# Side-chain replacements in a nanobody directed at the chaperone Tir

The nanobody covered a surface built mainly of β-strands on its target, the molecular chaperone Tir from Fulvivirga. Aliphatic and aromatic side chains lay exposed on these strands, alongside acidic residues, a lysine and a short stretch of glycines. Binding was never measured, and all structures and outcomes described here were computed predictions.

Target sequence: MDLNAFMQTYAEEIGGEYSEYDSKTSIIIVPLADDRFQTVLGKLKYSPRFDQLSIEFISKVCLYEPKMNLKALLEENANLNHSRFVISDEYIHVEAASFVDSATEEILKEIIQEVANVADEYEYKLTGEDIH

Starting nanobody sequence: QVQLQESGGGLVQAGGSLRLSCAASGYISSIFRVGWYRQAPGKEREFVAAISKRGRLEYADSVKGRFTISRDNAKNTVYLQMNSLKPEDTAVYYCAAHVIIDFEVKAYWGQGTQVTVSS

Modelled complex:
Amino acid sequence: MDLNAFMQTYAEEIGGEYSEYDSKTSIIIVPLADDRFQTVLGKLKYSPRFDQLSIEFISKVCLYEPKMNLKALLEENANLNHSRFVISDEYIHVEAASFVDSATEEILKEIIQEVANVADEYEYKLTGEDIH
Amino acid sequence: QVQLQESGGGLVQAGGSLRLSCAASGYISSIFRVGWYRQAPGKEREFVAAISKRGRLEYADSVKGRFTISRDNAKNTVYLQMNSLKPEDTAVYYCAAHVIIDFEVKAYWGQGTQVTVSS
């Protein structure tokens, strides 16, 4: 599977956008309800643990604040099919990964949709507003 | 960080034509989509047409075949050619740019330009 061709074609299919940011990072913009959009980064990364090339999908949720119930976020990770909440650089993110050589179009579409929709949902839940 | 200036609105008779311009300035490198929206008095703002950074075109059903969106990258300007205008096209037309800032999508809006189509 040609990942760049897939991501460009899928972005057009859903009415979004695909953009290359640099040699290892690209962006897919996922349309949501009411003319809203959520950015999902795709990053190519070698996985030393599994000796395989992977693509990571990442979407930012919001800035971490001490009032947030991290236990609840960890519990919600069990309800997600492909992705998980993580904290990185003081932000809460939704992240998923797939191995490039074993990825199917169906799995990648599910991953991109889950990452985008969960990040958008929890941005609202954690901040009380839709910032984008 | 992105400023949009619409121009080209005015009064025109039904069946006539107008060309709207949306000039972008500021931090324009992150714009991935520019769209036209319109709002008639007492109605909600509605989508009219859009052009993506890669040239993908979108049109509302009500304007297909009559309106054409285009772009001049040298001038950072998006145009809306409106032909076969009808009184129902009367509205304030807004340009909006969707941009990526710090990996987030933001929308920036112009101030609007009035289009009035007389019967």

Residues were numbered sequentially along each chain, without an antibody numbering scheme. In the starting model, the binder's third complementarity-determining loop, CDR3, lay over target Y21, I27, I29, F37 and L41, and its D102 formed a salt bridge with target K60. CDR1 touched target E17, I29, D35 and F37, while CDR2 faced the region around target G15 and E17. Each trial was compared with the reference, meaning the best design up to that point, which was initially the starting nanobody.

## Trial 1: F103Y

In the F103Y variant, predicted recognition of the target was about equal to that of the reference. F103, in CDR3, had rested against target Y21, I27 and L41, and tyrosine kept these partners, as suited a ring differing only by a hydroxyl group. Its backbone gained a hydrogen bond to target T39, while binder I100 lost touch with target I27. The replacement was not kept.

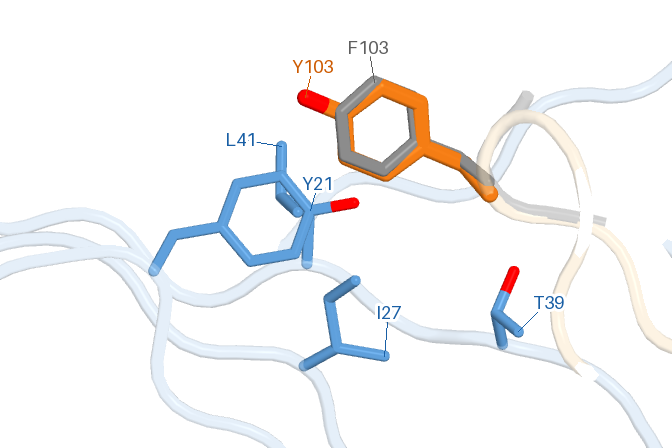
F103Y is shown with the old side chain in gray, the new one in orange, and target Y21, I27, T39 and L41 in blue. Only one of the repeated predictions is pictured each time, with dashes for its possible hydrogen bonds; some don't hold up in repeat predictions, and the text doesn't count them.

## Trial 2: R54Q+R56L

With R54Q+R56L in the binder, the computed verdict was weaker binding. Both arginines belonged to CDR2. R54 had touched target Q8, formed a salt bridge with target E17 and hydrogen-bonded to the backbone of target Y18, while R56 had lain against target G15. The variant could not be placed reliably, so its contacts were unknown. Removing two positive charges near a glutamate was a plausible cost, but neither replacement could be blamed individually, and both were dropped.

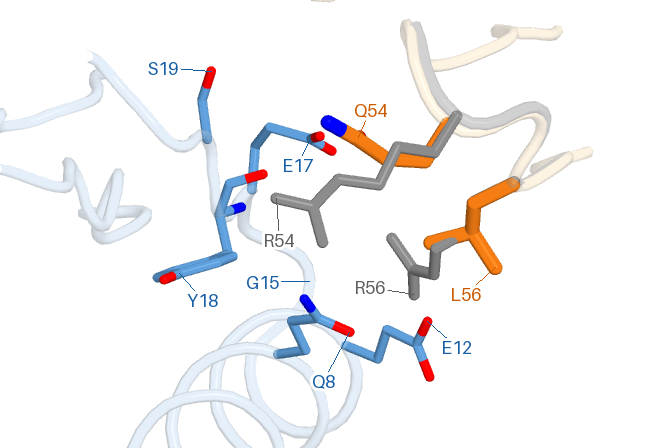
R54Q+R56L is laid onto the earlier design's pose, beside target Q8, G15, E17 and Y18.

## Trial 3: R54S

With R54S, predicted binding went up. The arginine's contacts with target Q8, E17 and Y18 gave way to a hydrogen bond from serine to target E17. Elsewhere, binder F32 gained contact with target F37, and binder I100 lost contact with target I27. A small hydroxyl-bearing side chain may have fitted beside the glutamate more easily than a long, flexible one, even at the price of a salt bridge. This variant became the reference.

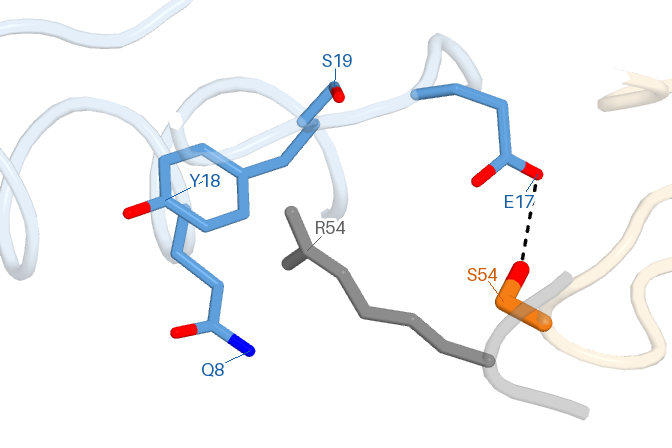
R54S is shown with target Q8, E17, Y18 and S19.

## Trial 4: S52D

The modelled outcome of S52D for engagement of the target was a loss. S52, in CDR2, had only grazed target E17, and aspartate placed a negative charge close to that carboxylate. Repulsion was the likely explanation, and renewed contact between binder I100 and target I27 did not compensate. Serine was retained.

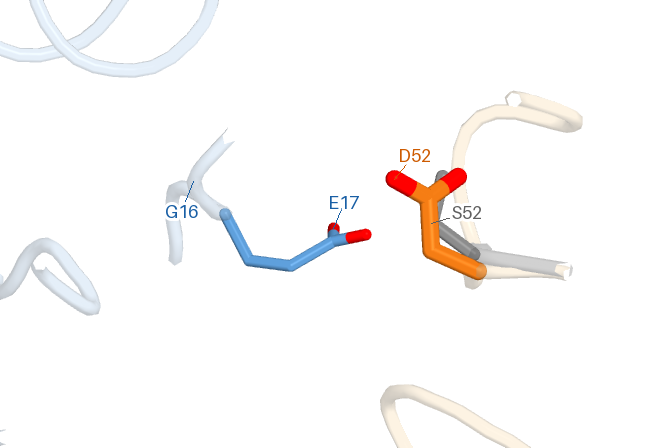
S52D is shown with target G16 and E17.

## Trial 5: F32M+S52N

The F32M+S52N variant's engagement with the target was predicted to fade. In CDR1, F32 had lain against target E17, I29 and F37, whereas methionine reached only E17 and I29. In CDR2, N52 pressed against target E17 and hydrogen-bonded to it. Binder R56 gained a salt bridge to the same glutamate, but binder S54 lost its hydrogen bond there. CDR3 gained packing against target I27 and I29 while losing a backbone hydrogen bond to target T39. Either the missing aromatic ring or the rearranged polar contacts might have been responsible, and neither replacement was kept.

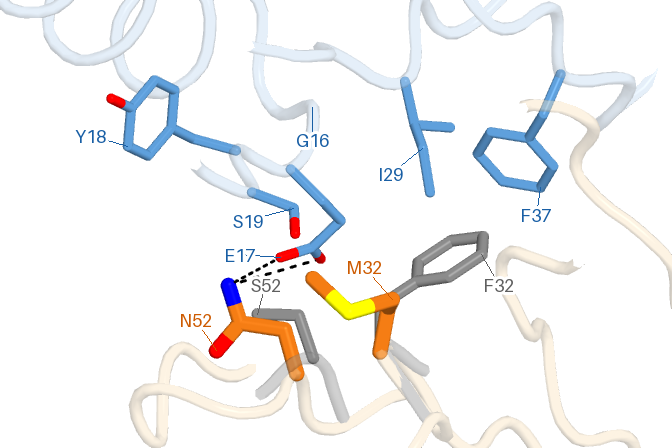
F32M+S52N is shown with target G16, E17, I29 and F37.

## Trial 6: V99A+F103L

Carrying V99A+F103L, the binder was expected to bind much like the reference. Neither valine nor alanine at CDR3 position 99 made lasting contact with the target. At position 103, leucine preserved the packing against target I27 and L41 and the backbone hydrogen bond to target T39, and it also touched target Y21. This hydrophobic patch therefore seemed not to require an aromatic partner. The reference was unchanged.

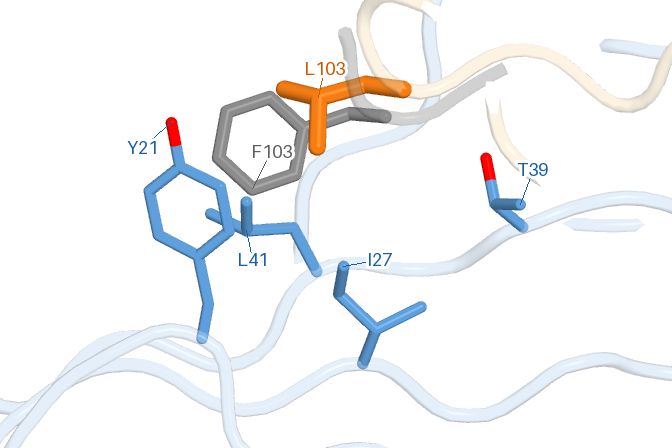
F103L is shown with target Y21, I27, T39 and L41.

## Trial 7: E104Q

In the E104Q variant, computed recognition of the target roughly matched that of the reference. E104, in CDR3, had both lain against target K60 and formed a salt bridge with it. Glutamine, similar in shape but neutral, kept only the packing. An unfavorable approach of binder E58 to target D35 also disappeared. The salt bridge appeared to be worth little overall, as is common when charged groups must give up water to pair. The replacement was not adopted.

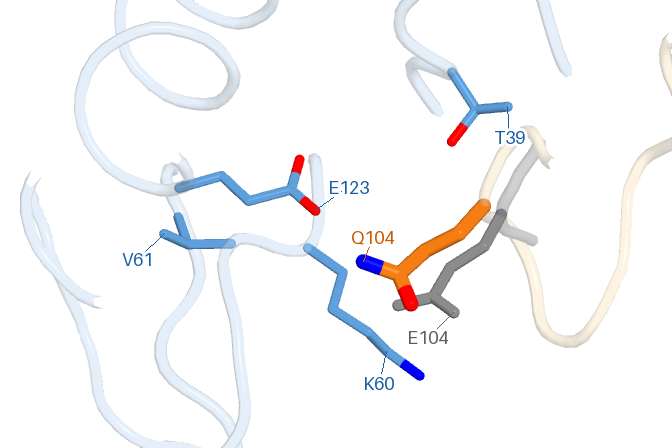
E104Q is shown with target T39, K60, V61 and E123.

## Trial 8: R56E+I100T

For R56E+I100T, the predicted verdict was far weaker binding. In the reference, R56 lay against target G15 and hydrogen-bonded to the backbone of target E12 and G16, while I100, in CDR3, rested on target I29. No dependable arrangement of the complex emerged for the variant. Glutamate could not donate the arginine's hydrogen bonds and would have brought negative charge to an acidic region, and threonine would have set a hydroxyl against a nonpolar partner. Either could have contributed, and both were discarded.

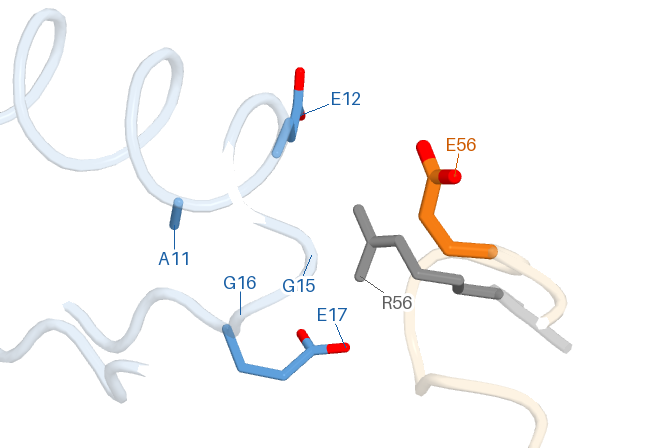
R56E is shown with target A11, E12, G15, G16 and E17.

## Trial 9: R56Y

With R56Y alone, predicted binding went down sharply. The binder's position on the target became uncertain, leaving no tyrosine contacts to inspect. Since nothing else had been replaced, this reference evidently depended on R56, perhaps for its positive charge or its hydrogen bonds to the backbone of target E12 and G16. Arginine stayed.

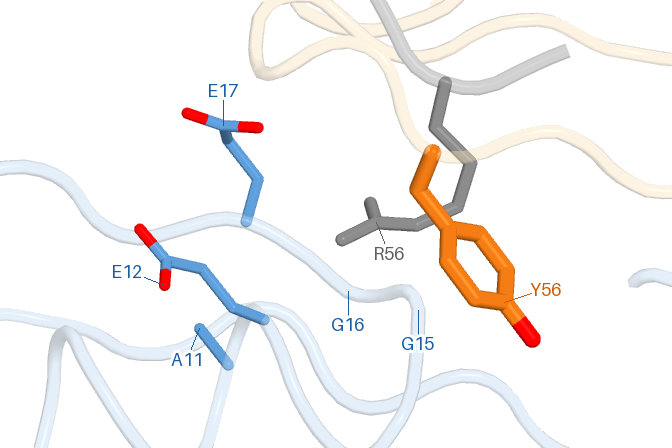
R56Y is shown with target A11, E12, G15, G16 and E17.

## Trial 10: F103L+E104L

The computed outcome of F103L+E104L for engagement of the target was an improvement. L103 kept the contact with target I27 and the backbone hydrogen bond to target T39, but no longer reached target L41. L104 gave up the salt bridge to target K60 while still lying against that residue.

The contacts alone did not explain the gain. A lysine has a long hydrocarbon stem, however, which may have suited a neighboring leucine. The neutral result of V99A+F103L hinted at a role for position 104, but E104L was not tested alone, so the credit belonged to the pair. Both replacements joined R54S in the reference.

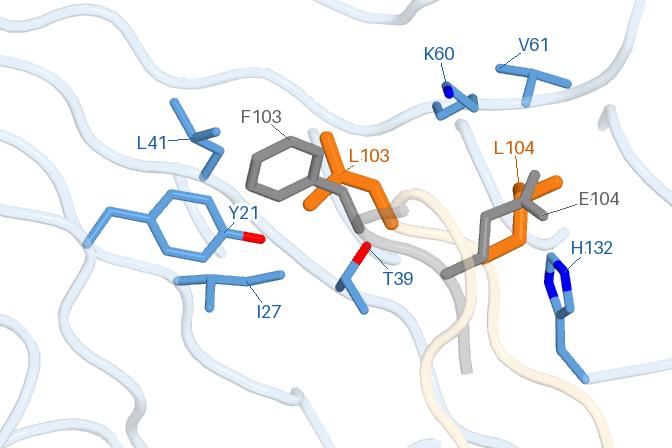
F103L+E104L is shown with target I27, T39, L41 and K60.

## Trial 11: S52N+R56Y

The S52N+R56Y variant's engagement with the target was predicted to remain steady. In the current reference, S52 hydrogen-bonded to target E17. Asparagine kept that bond, packed against the glutamate and added a hydrogen bond to the backbone of target G15. Y56 lay against target G15 as arginine had, and the backbone of binder S54 gained a hydrogen bond to target E17.

R56Y, so costly in trial 9, was thus tolerated here. The added CDR2 bonds may have compensated, or the altered CDR3 may have reduced the dependence on arginine. The pair was not carried forward.

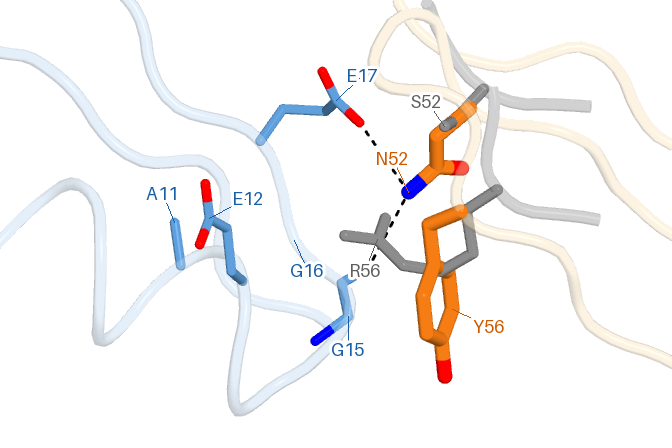
S52N+R56Y is shown with target E12, G15, G16 and E17.

## Trial 12: R33Y+V105K

Carrying R33Y+V105K, the binder was expected to bind far worse than the reference. R33, in CDR1, had formed a salt bridge with target D35, and both it and V105, in CDR3, had rested against target F37. The variant had no trustworthy placement. Tyrosine could not have supplied the salt bridge, and lysine would have put a charge where a compact nonpolar group had sat. These possible costs could not be separated, and the reference stood.

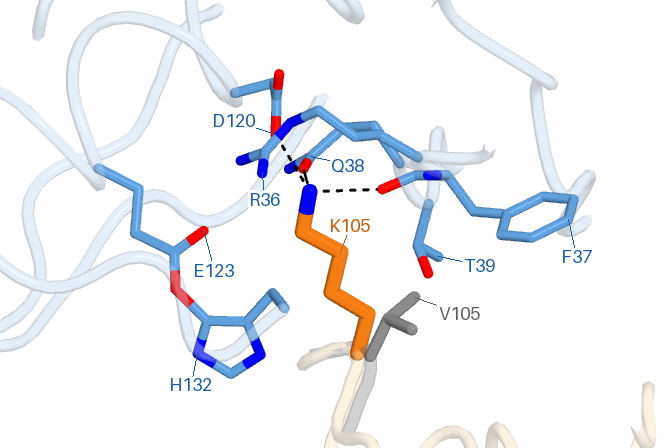
V105K is shown with target F37, Q38, T39 and H132.

## Trial 13: I100V

In the I100V variant, predicted recognition of the target was improved over the reference. Isoleucine and valine both touched target I29 and T39, so the contacts offered no explanation. Valine retained the β-branched, nonpolar shape with one carbon fewer, which may have let CDR3 sit more comfortably on the strands. I100V was added to the reference.

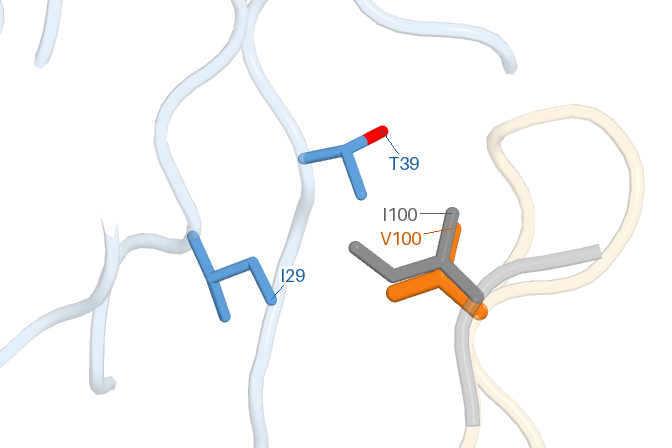
I100V is shown with target I29 and T39.

## Trial 14: K53R+V100L

With K53R+V100L in the binder, the modelled verdict was poorer binding. At CDR2 position 53, lysine and arginine alike merely brushed target E17. At position 100, leucine kept the contact with target T39 but lost target I29. This was consistent with a preference for a compact, β-branched hydrophobic residue, although an effect of K53R could not be excluded. Neither replacement was kept.

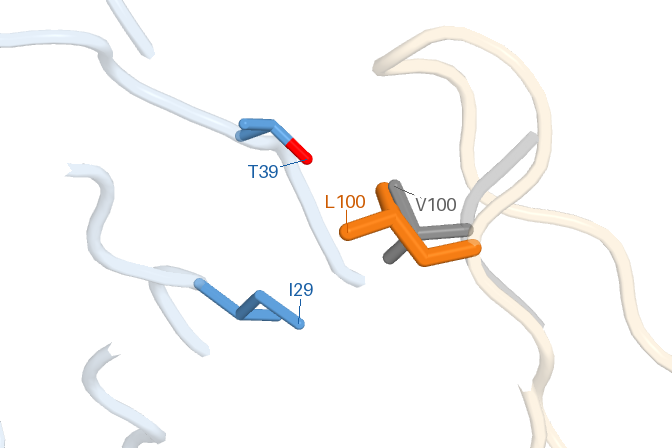
V100L is shown with target I29 and T39.

## Trial 15: V105P

With V105P, predicted binding went down. Proline preserved valine's contacts with target F37 and Q38, and added both packing and a backbone hydrogen bond with target H132. The contacts therefore did not account for the loss. Proline restricts the backbone and lacks an amide hydrogen, so it may have disfavored the bound shape of CDR3. Valine was retained.

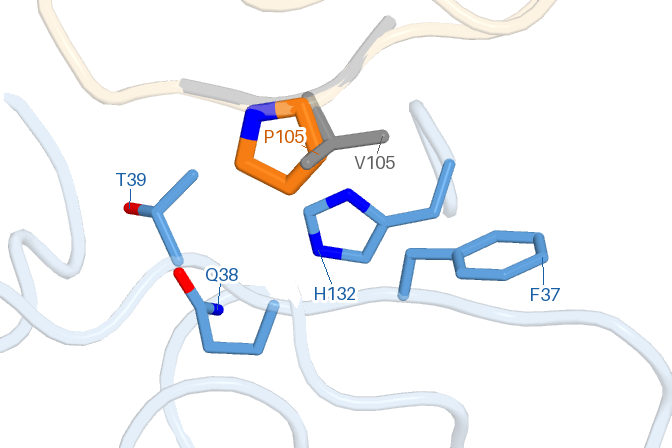
V105P is shown with target F37, Q38, T39 and H132.

## Trial 16: V99A

The computed outcome of V99A for engagement of the target was essentially no change. As in trial 6, neither side chain at this CDR3 position touched the target consistently, so shortening it presumably removed nothing the interface used. The reference kept V99.

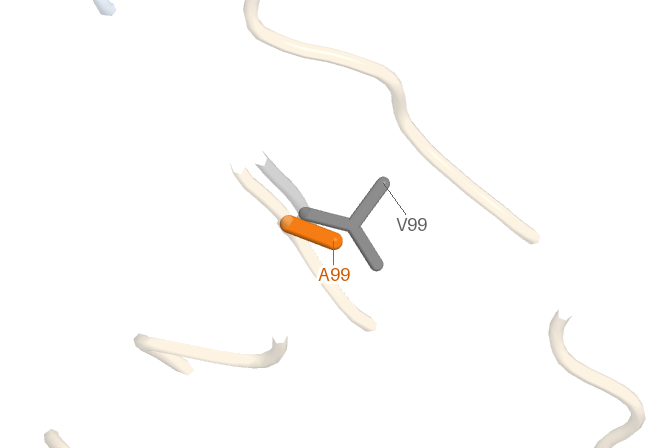
V99A is shown with no target residue near enough to be drawn.

## The design carrying R54S+I100V+F103L+E104L

The best design of the series carried R54S+I100V+F103L+E104L. It was predicted to bind far better than the starting nanobody, although its interface was modelled with only moderate confidence.

Final nanobody sequence: QVQLQESGGGLVQAGGSLRLSCAASGYISSIFRVGWYRQAPGKEREFVAAISKSGRLEYADSVKGRFTISRDNAKNTVYLQMNSLKPEDTAVYYCAAHVVIDLLVKAYWGQGTQVTVSS

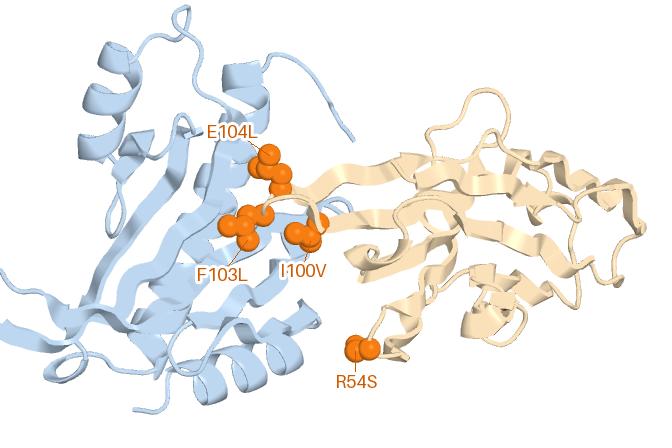
The whole final complex is shown with the target in pale blue, the binder in pale orange and the side chains that differ from the start as orange spheres.

## What the predictions favored against this target

Over the target's strands, the predictions favored aliphatic side chains in CDR3: V100 against target I29 and T39, L103 against target I27 and K60, L104 along target K60, and V105 against target F37 and Q38. Position 103 accepted aromatic residues as well as leucine, with its backbone bonding to target T39. Position 104 needed no negative charge, while binder D102 maintained a salt bridge to target K60. Position 99 accepted valine or alanine.

Around target E17, the preferred CDR2 offered hydrogen bonds from the small side chains of S52 and S54 and a salt bridge from R56. Arginine was the safest choice at position 56, since tyrosine was tolerated only alongside S52N and the two CDR3 leucines. The best model also kept binder F32, R33 and H98 around target F37, with binder R33 and framework Y37 bonding to target D35, although none of these residues was tested singly.

The predictions argued against aspartate at binder position 52 and proline at 105. Less specifically, because the replacements came in pairs, they disfavored F32M+S52N, R54Q+R56L and K53R+V100L, and most strongly R56E+I100T and R33Y+V105K. Each of those last two pairs removed an interface arginine and put a polar or charged group on the target's hydrophobic surface.